Refining a predicted antibody interface on a DUF2087 domain

The target is a bacterial DUF2087 domain-containing protein, and the sequence used here may be just one domain of it. DUF stands for "domain of unknown function".

Target sequence: MPQLNLDDIPVAEQESILRAFFKEGPDGPLQSYPAQDKKKFVVLVQIAKMFELGTTYKALDVNLKIKSRFEDVATLRRDLIEFGLFERTPDGKEYRRLI

The binder is an antibody Fv, a heavy-chain variable domain (HC) paired with a light-chain variable domain (LC). Numbering runs sequentially along each chain. Binder residues carry an HC or LC label, and residues without one belong to the target.

Starting design, HC then LC: VH: QVQLPESGPRLVKPSETLSLTCSVSGESISSILNSWTWIRQHPGKGLEWIGNIHQTGGTIYSPSLKTRLTISIDTSKNQFYLRLNSATAADTAVYYCARGRIVVRIKRKGHGVIDVWGQGTTVTVSS VL: DIVMTQSPLSLPVTPGEPASISCRSSQSDPKWSRKIYADWYLQKPGQSPQLLIYLTSKRASGVPDRFSGSGSGTYFTLKISRVEAEDVGVYYCMQLRVAQATFGQGTKVEIK

Folding the sequences together gives this model.
């Protein structure tokens, strides 16, 4: 059966990363931001879940939601785009969750 | 390895609820990197996406079906479900469950892809 | 909102010859700048669909190298360099955007 050529992250590893970086539970504050891209991806997917798929958000609204989870809003917002979880308009005023 | 058998009644009377179960095996349904998808195929026609559910219960539905559609998940049973209320003959189709997966393949970017499909189950809506 | 339009809808082939299927996305909102990708599926007779190509040009594991995908902008192409008898079935392009899957109408490939 054909399958994707991808780096898989097993559920047990996903859970380990989430426990390490969300000490107060997966819906609580992000304690620190990981250095490794694999761990960043898992953390960013968890952060993205507080946004509704397909809804357009103004940049201020995105900032306010991220601020509730982590102090360095600019880093997370930029990486949500860089890791393909969000897209934004060319003028940077609007954001939309993709995945 | 990962398998997605669909099950449920094959004959549904008009106005009744079409209900299907997808039983996920070979992988935990709890992955935050997956979404769980229903797709259907009308006789002699192409594929039509119905909706997705994420392991936390978040859903997104096809606009044409949204008012009649409920997708739900039971992580303890490793299953997700389709309910389509007020069935009509137009709902006669082969129904597939499928896995949507987030792929990190070009540098850092994630991309969604539907990579594993169930075998499909035929549901006929008829008097 | 998005429509994926395939051409041709029916493609009779002779084994050993090349085949080409095109797919166009109706992306109408330039407000969003992210690159569009297409995926390709084959549904062999009596089977469920199987993934052939993802991210426009990447072959899924186990897919023979006679299958290739390409695309630019909103236009995408699946090519089979030398068709084999086992390649018959219906080919679908698909765009997965905002968790919503949009399939083309399908291209039926059959031996003439």
């Amino acid at each position: 059966m054909p399958q994707l050529n991808l780096d898989d992250i097993p559920v047990a590893e996903q859970e380990s990363i989430l426990r390490a970086f969300f000490k107060e539970g997966p819906d609580g504050p992000l304690q620190s931001y990981p250095a490794q891209d694999k761990k960043k991806f898992v953390v960013l997917v968890q952060i993205a879940k507080m946004f509704e798929l397909g809804t357009t958000y103004k940049a201020l609204d995105v900032n306010l939601k991220i601020k509730s989870r982590f102090e360095d809003v600019a880093t997370l917002r930029r990486d949500l785009i860089e890791f393909g979880l969000f897209e934004r308009t060319p003028d940077g005023k609007e954001y939309r969750r993709l995945i | 390895q990962v398998q997605l058998p669909e099950s449920g009644p094959r004959l549904v009377k008009p106005s009744e609820t079409l209900s299907l179960t997808c039983s996920v095996s070979g992988e935990s349904i709890s992955s935050i990197l997956n979404s769980w998808t229903w797709i259907r195929q009308h006789p002699g026609k192409g594929l039509e996406w119905i909706g997705n559910i994420h392991q936390t219960g978040g859903t997104i539905y096809s606009p044409s079906l949204k008012t009649r559609l409920t997708i739900s998940i039971d992580t303890s049973k490793n299953q997700f479900y389709l309910r389509l209320n007020s069935a009509t003959a137009a709902d006669t189709a082969v129904y597939y469950c499928a896995r949507g997966r987030i792929v990190v393949r070009i540098k850092r970017k994630g991309h969604g892809v539907i990579d594993v499909w169930g075998q499909g189950t035929t549901v006929t809506v008829s008097s | 909102d998005i429509v994926m339009t395939q051409s041709p809808l029916s493609l009779p082939v002779t084994p050993g010859e090349p085949a080409s299927i095109s797919c166009r996305s109706s992306q109408s909102d330039p407000k969003w700048s992210r690159k569009i990708y297409a995926d390709w599926y084959l549904q062999k007779p009596g089977q469920s669909p199987q993934l052939l190509i993802y991210l426009t040009s990447k072959r899924a594991s186990g897919v023979p190298d006679r299958f290739s995908g390409s695309g630019s902008g909103t236009y995408f192409t699946l090519k089979i360099s030398r068709v084999e008898a086992e390649d018959v079935g219906v080919y679908y392009c698909m765009q997965l955007r905002v968790a919503q899957a949009t399939f083309g109408q399908g291209t039926k490939v059959e031996i003439k």

The site has several parts. A loop near the target's start (N5 to I9) leads into a helix offering V11, Q14, E15 and L18. A second helix presents D37, K40, F41, V42, V45 and K49. The far end of the chain adds F83, a strand pair rich in charge (E87, R88, E94, R96, R97), and the tail residues L98 and I99. A binder therefore meets greasy patches and charges of both signs. The structures and binding effects described here are all computed, not measured, and would need experiments to confirm them.

The first design combined HC S30->R + HC T56->D. S30, in CDR-H1, had no lasting contact with the target, and T56, in CDR-H2, only came near K49. Predicted binding was weaker, so the starting design remained the current lead. R30 did pack on V11 and form a salt bridge with E15, while D56 packed on K49 and paired with R97. But the pose shifted, and HC L33 lost I9 and Q14 while HC I32 lost L18. The new charge pairs may not have repaid those lost contacts.

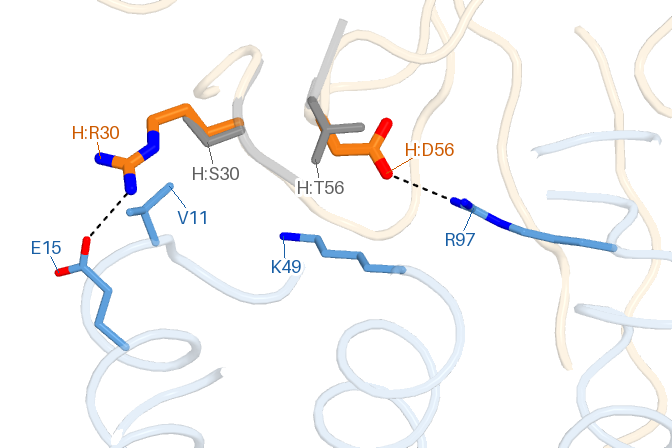
HC S30->R and HC T56->D near V11, E15, K49 and R97, with the old side chains in gray, the new ones in orange and the target's residues in blue. Throughout, dashed lines are the polar contacts of just the one model drawn; the text goes by what most predictions agree on, which may be fewer bonds.

Next came HC S31->R + HC R105->K. S31 hydrogen-bonded to Q14 from CDR-H1, and R105 in CDR-H3 sat loosely near N5 and D7. The pair was disfavored by the calculation and was dropped. R31 turned to D8, forming a salt bridge, and to the backbone of D7, giving up Q14. K105 made only passing contacts. The pose moved again, and a long charged side chain at 31 may have pulled the loop toward the acidic residues.

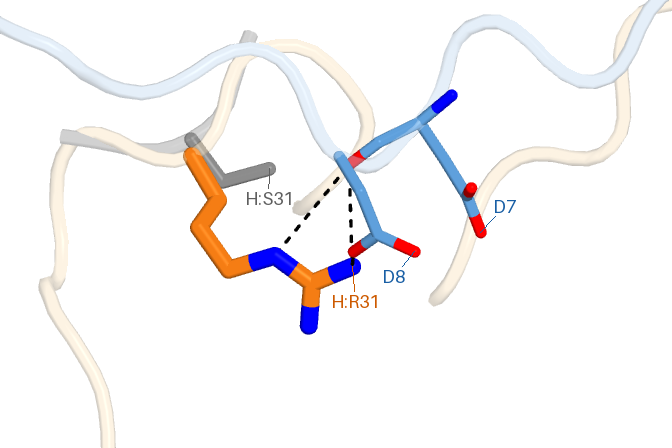
HC S31->R beside D7 and D8, with the earlier binder laid onto the new pose.

The third design tried HC I102->V + LC K31->H. I102, in CDR-H3, packed on F41 and I99, while K31, in CDR-L1, packed on T89 and formed a salt bridge with E94. The predicted effect was negative, and the lead stood. V102 kept both partners, and H31 kept T89 but held E94 by a hydrogen bond instead of a salt bridge. Valine is smaller than isoleucine and histidine is usually less charged than lysine, so either swap could have weakened its contact.

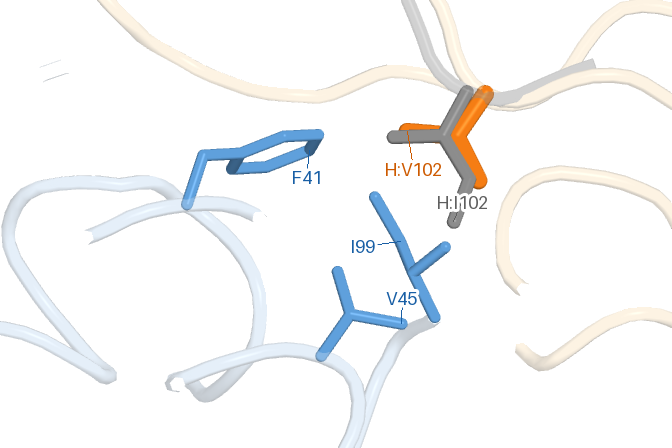
HC I102->V near F41, V45 and I99.

LC Y54->W + LC V98->E followed. Y54 packed on L4 and hydrogen-bonded to the backbone of N5, and V98, in CDR-L3, packed on R96. The two together were predicted to be tolerated, with no real change, so they were not carried forward. W54 lost its contacts, while E98 gained a salt bridge with R96 but also sat close to the like-charged E87. Gains and losses may simply have balanced.

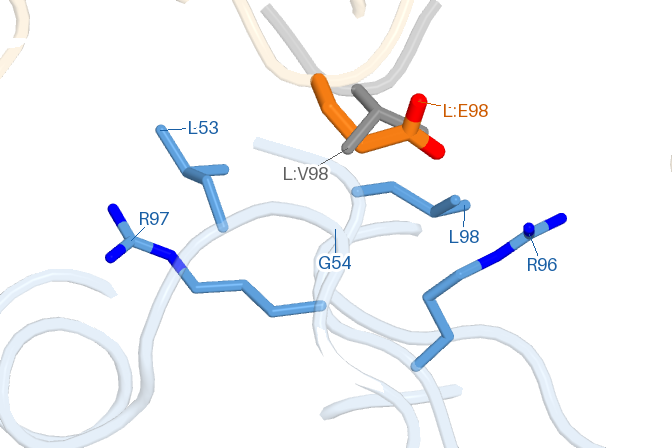
LC V98->E among L53, G54, R96, R97 and L98.

Another design paired HC S31->Q + HC G110->R. S31 again held Q14, and G110, in CDR-H3, shared a backbone-to-backbone hydrogen bond with F83. Predicted binding was weaker. Q31 made no firm contact, despite being polar like serine. R110 packed on F83 and G84 and bonded to the backbone of F83 through its side chain, but the pose shifted and HC I32 lost L18. The bulk of arginine may be hard to fit where glycine had been.

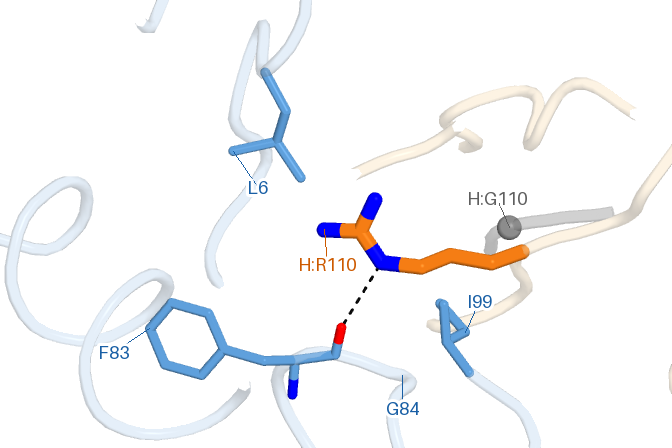
HC G110->R near L6, F83, G84 and I99, with the earlier binder laid onto the new pose.

HC I32->F + LC V98->W put aromatic rings at two positions. I32 packed on L18 and V45, with its backbone bonded to Q14; V98 packed on R96. The combination was predicted to be damaging, by a wide margin. F32 kept only V45, W98 still packed on R96, and the shifted pose cost HC S31 its bond to Q14. Phenylalanine's bulkier ring may not suit the space that isoleucine filled, though the tryptophan could share the blame.

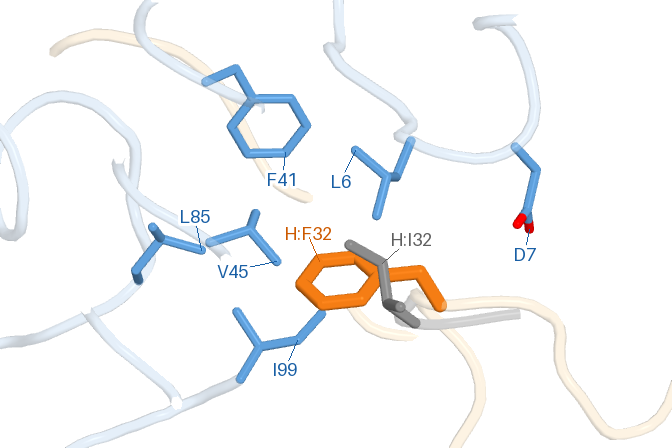
HC I32->F near L6, D7, F41, V45, L85 and I99, with the earlier binder laid onto the new pose.

The seventh design carried HC V113->M + LC A60->Q. V113, late in CDR-H3, packed on L4, and A60, in CDR-L2, lay near P2, Q3 and N5. The calculation again favored the current lead. Neither M113 nor Q60 held a steady contact, and the pose shifted, breaking both CDR-H1 hydrogen bonds to Q14. Longer, more flexible side chains may gain little at this edge of the interface.

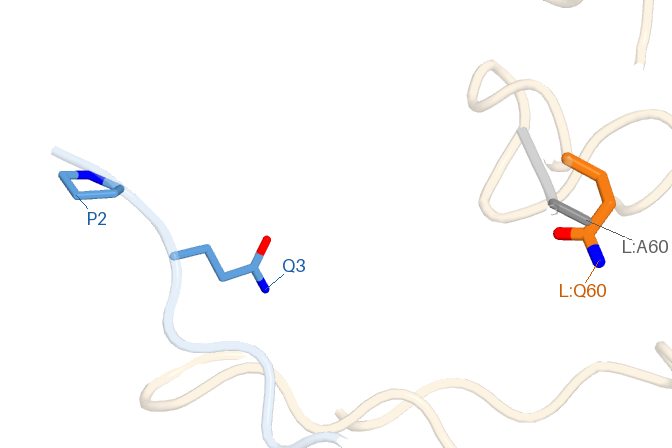
LC A60->Q beside P2 and Q3.

HC I102->V returned, this time with HC H111->L. I102 packed on F41 and I99 as before, and H111 only approached I99. Predicted binding was much weaker. V102 again kept F41 and I99, and L111 gained nothing firm. Outside the mutated positions, HC I32 lost L18 and LC A99 lost its backbone bond to L98. Those changes seem too modest to explain so large a drop.

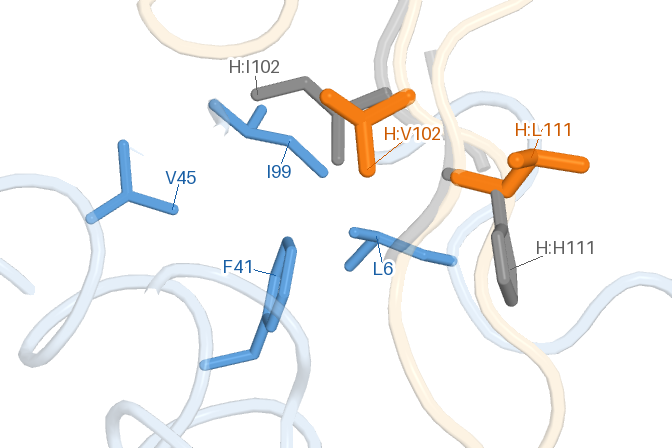
HC I102->V and HC H111->L near L6, F41, V45 and I99.

HC L33->Y + LC W32->F altered two central residues. L33 packed on I9, Q14, F41 and V45, and W32, in CDR-L1, covered T56, E87, R88, T89, E94, Y95 and R96. The predicted effect was strongly negative. Y33 turned toward L6, D7 and D8, keeping I9 and F41 but losing Q14 and V45. F32 kept most of its surface, losing T56 and E94. With the pose shifted, the larger, more polar tyrosine may have disturbed the packing around the second helix.

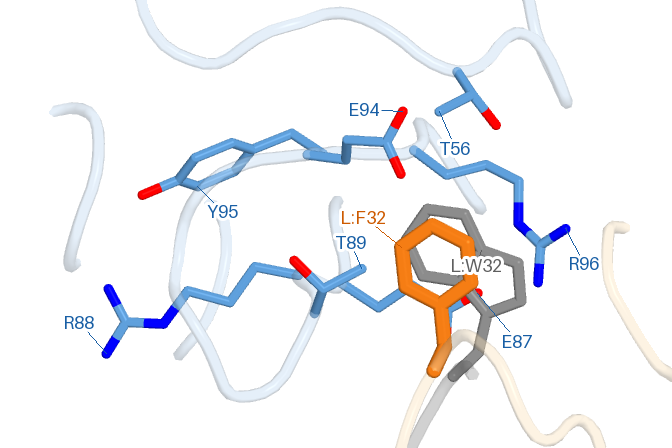
LC W32->F among T56, E87, R88, T89, E94, Y95 and R96.

The same two positions changed again in HC L33->V + LC W32->R, with the old contacts as just described. This too was predicted to be heavily damaging. V33 kept F41 and picked up L6, but lost I9, Q14 and V45, while R32 held nothing steadily. Arginine lacks an aromatic ring and brings positive charge near R88 and R96, which may be a poor match.

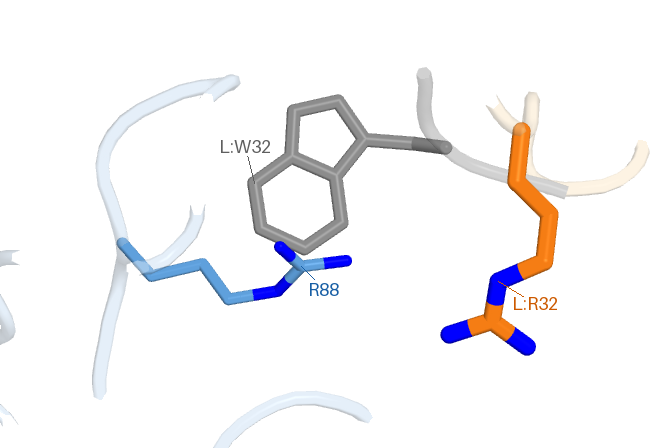
LC W32->R beside R88, with the earlier binder laid onto the new pose.

HC S31->G + HC V103->L came next. S31 bonded to Q14, and V103, in CDR-H3, packed on L6. The calculation placed this design below the lead. G31, having no side chain, could not replace the bond to Q14, and L103 lost L6. HC R108 also lost its salt bridge with D37. Which mutation mattered more is unclear.

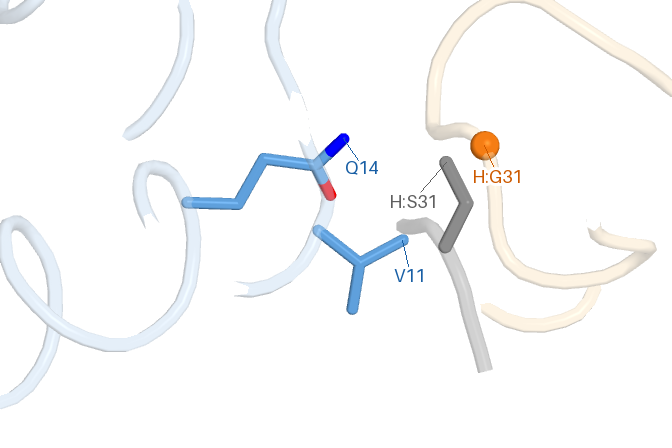
HC S31->G near V11 and Q14.

The following design joined HC G110->A + LC R97->Y. G110 shared its backbone bond with F83, and R97, in CDR-L3, formed a salt bridge with E87 while sitting close to the like-charged R96. The pair was predicted to be advantageous, and both mutations were carried into a new current lead. A110 kept the bond to F83 and added packing on F41, while Y97 hydrogen-bonded to R96. Removing a positive charge beside R96 may have helped, but the two effects can't be separated.

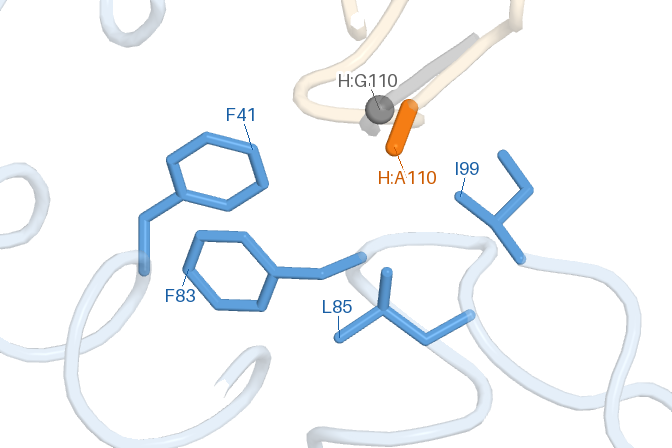
HC G110->A near F41, F83, L85 and I99.

On that lead, HC R108->G + LC R34->H was tried. R108, in CDR-H3, formed salt bridges with D37 and E82 and packed on F83, with K40 close by. R34, in CDR-L1, formed a salt bridge with E87. Predicted binding was essentially unchanged, and the lead was kept. G108 lost the firm contacts, H34 kept a hydrogen bond to E87, and HC K109 packed on F83 and G84. That new packing may have offset part of the loss.

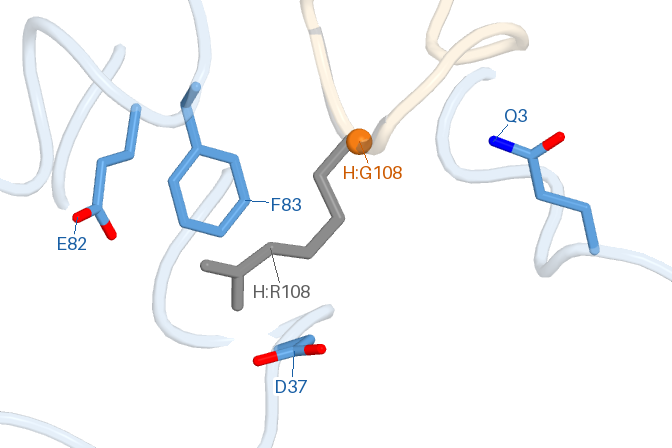
HC R108->G near Q3, D37, E82 and F83.

HC S31->D + HC K107->M followed. S31 still bonded to Q14, and K107, in CDR-H3, hovered near E82. The result was level with the lead, so neither mutation was kept. D31 held Q14 and added packing on V11, while M107 stayed loosely near E82. Aspartate is compact and polar, which may be why it kept the Q14 bond.

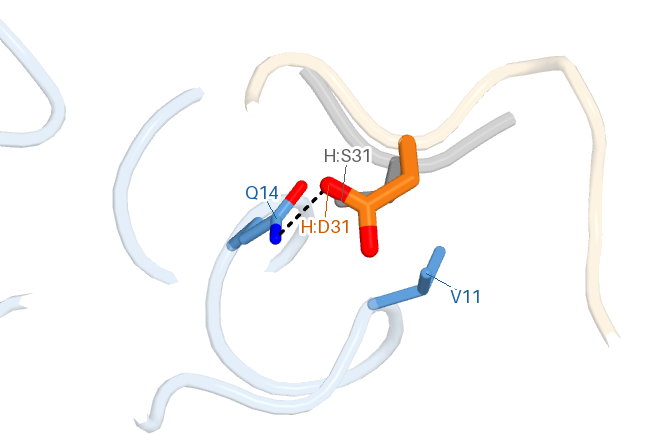
HC S31->D beside V11 and Q14.

HC S30->R came back, now with LC V98->Q. S30 had no steady partner, and V98 in this lead packed on L53. Predicted binding was stronger, and both mutations joined the lead. R30 packed on V11 and formed a salt bridge with E15, just as in the first design, while Q98 packed on L98. The opposite charges of R30 and E15 offer a plausible reason, although Q98 may have contributed.

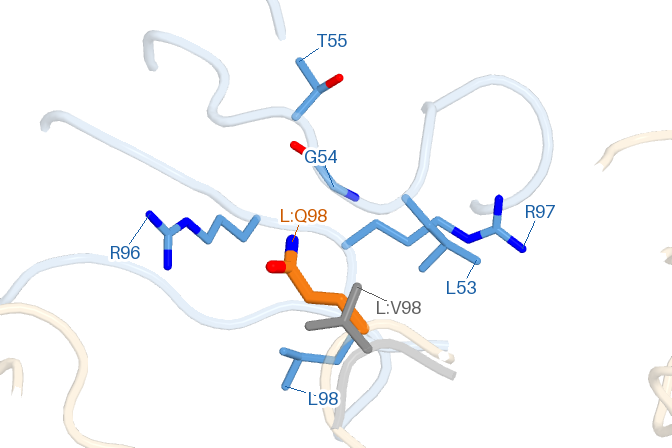
LC V98->Q among L53, G54, T55, R96, R97 and L98.

HC S31->N + HC I32->L was tested on this improved lead. S31 bonded to Q14; I32 packed on L18, V42 and V45, with backbone bonds to Q14 and K49. The calculation saw no meaningful difference, and the lead stayed. N31 kept Q14 and added V11. L32 kept V42 and V45 but lost L18 and the backbone bond to K49. Leucine is about as large and greasy as isoleucine, which fits the neutral result.

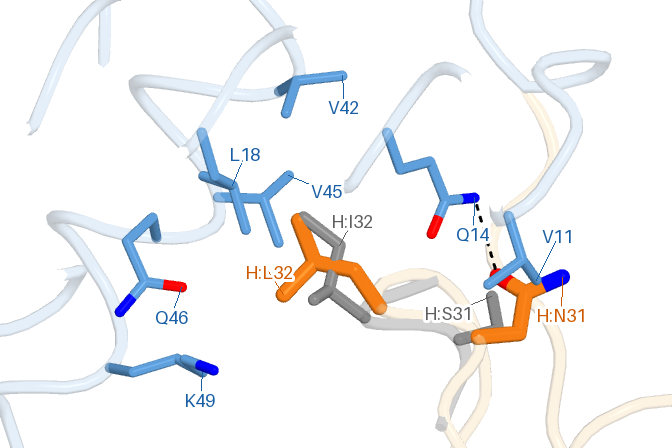
HC S31->N and HC I32->L among V11, Q14, L18, V42, V45, Q46 and K49.

The last design combined LC K31->R + LC W32->F. K31 packed on T89 and paired with E94, and W32 covered the same broad strand surface as before. The change was predicted to be neutral and was not adopted. R31 kept the salt bridge with E94, though close to the like-charged R96, and F32 touched every residue that W32 had. Preserving both the positive charge and the aromatic ring may explain the tolerance.

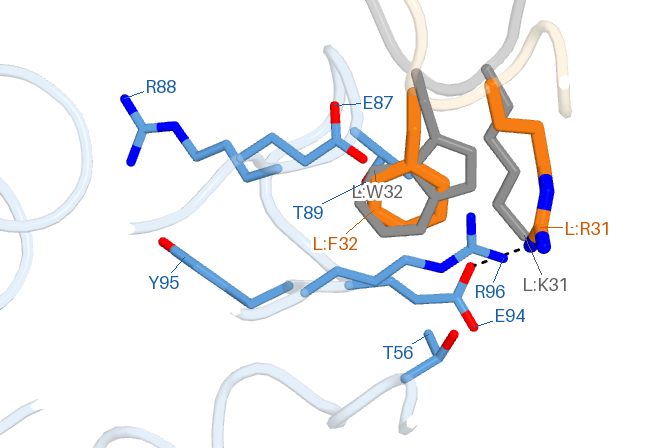
LC K31->R and LC W32->F among T56, E87, R88, T89, E94, Y95 and R96.

The best design overall was therefore the start plus HC G110->A, LC R97->Y, HC S30->R and LC V98->Q. Its predicted binding is far stronger than the starting design's.

Final design, HC then LC: VH: QVQLPESGPRLVKPSETLSLTCSVSGESIRSILNSWTWIRQHPGKGLEWIGNIHQTGGTIYSPSLKTRLTISIDTSKNQFYLRLNSATAADTAVYYCARGRIVVRIKRKAHGVIDVWGQGTTVTVSS VL: DIVMTQSPLSLPVTPGEPASISCRSSQSDPKWSRKIYADWYLQKPGQSPQLLIYLTSKRASGVPDRFSGSGSGTYFTLKISRVEAEDVGVYYCMQLYQAQATFGQGTKVEIK

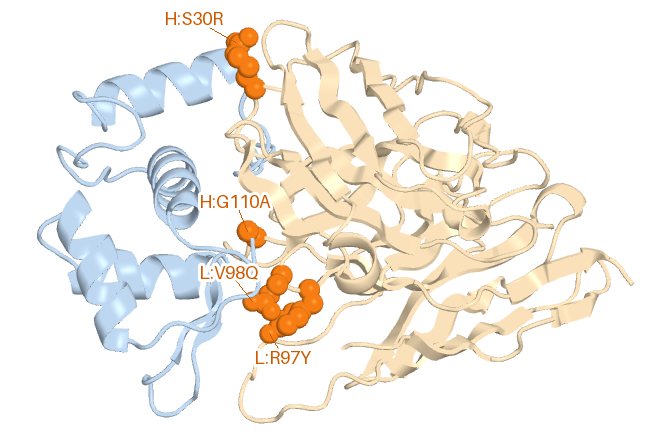
The whole final complex, with the target in pale blue, the binder in pale orange and the side chains that differ from the start as orange spheres.

What does this target want from a binder? Every design changed two positions, so these lessons are what the predictions favor, not proof. In CDR-H1, they favor arginine at HC 30, facing E15, although it also appeared in a weaker pair. HC 31 suits a small polar residue that reaches Q14: serine, aspartate and asparagine all did, while arginine, glutamine and glycine came in weaker designs. HC 32 wants a greasy, unbranched-ring-free side chain such as isoleucine or leucine, and phenylalanine is a risk. Leucine looks best at HC 33, against F41 and V45, since tyrosine and valine both came with large losses, each alongside a change at LC W32.

In CDR-H3, isoleucine is the safer choice at HC 102, because valine appeared in two weaker designs. HC 110 favors something small: alanine came with a gain, arginine with a loss. The salt bridges of HC R108 look less essential, as glycine was tolerated there alongside LC R34->H.

On the light chain, LC 32 should stay aromatic to cover the strands. Phenylalanine was tolerated in one pair, and its earlier large loss came with HC L33->Y. LC 31 favors a full positive charge opposite E94. Tyrosine at LC 97 and glutamine at LC 98 each came with a gain, while tryptophan at LC 98 came with a large loss. Above all, the predictions advise against trading the greasy CDR-H1 packing for new charges, and against adding bulk where the fit is already close.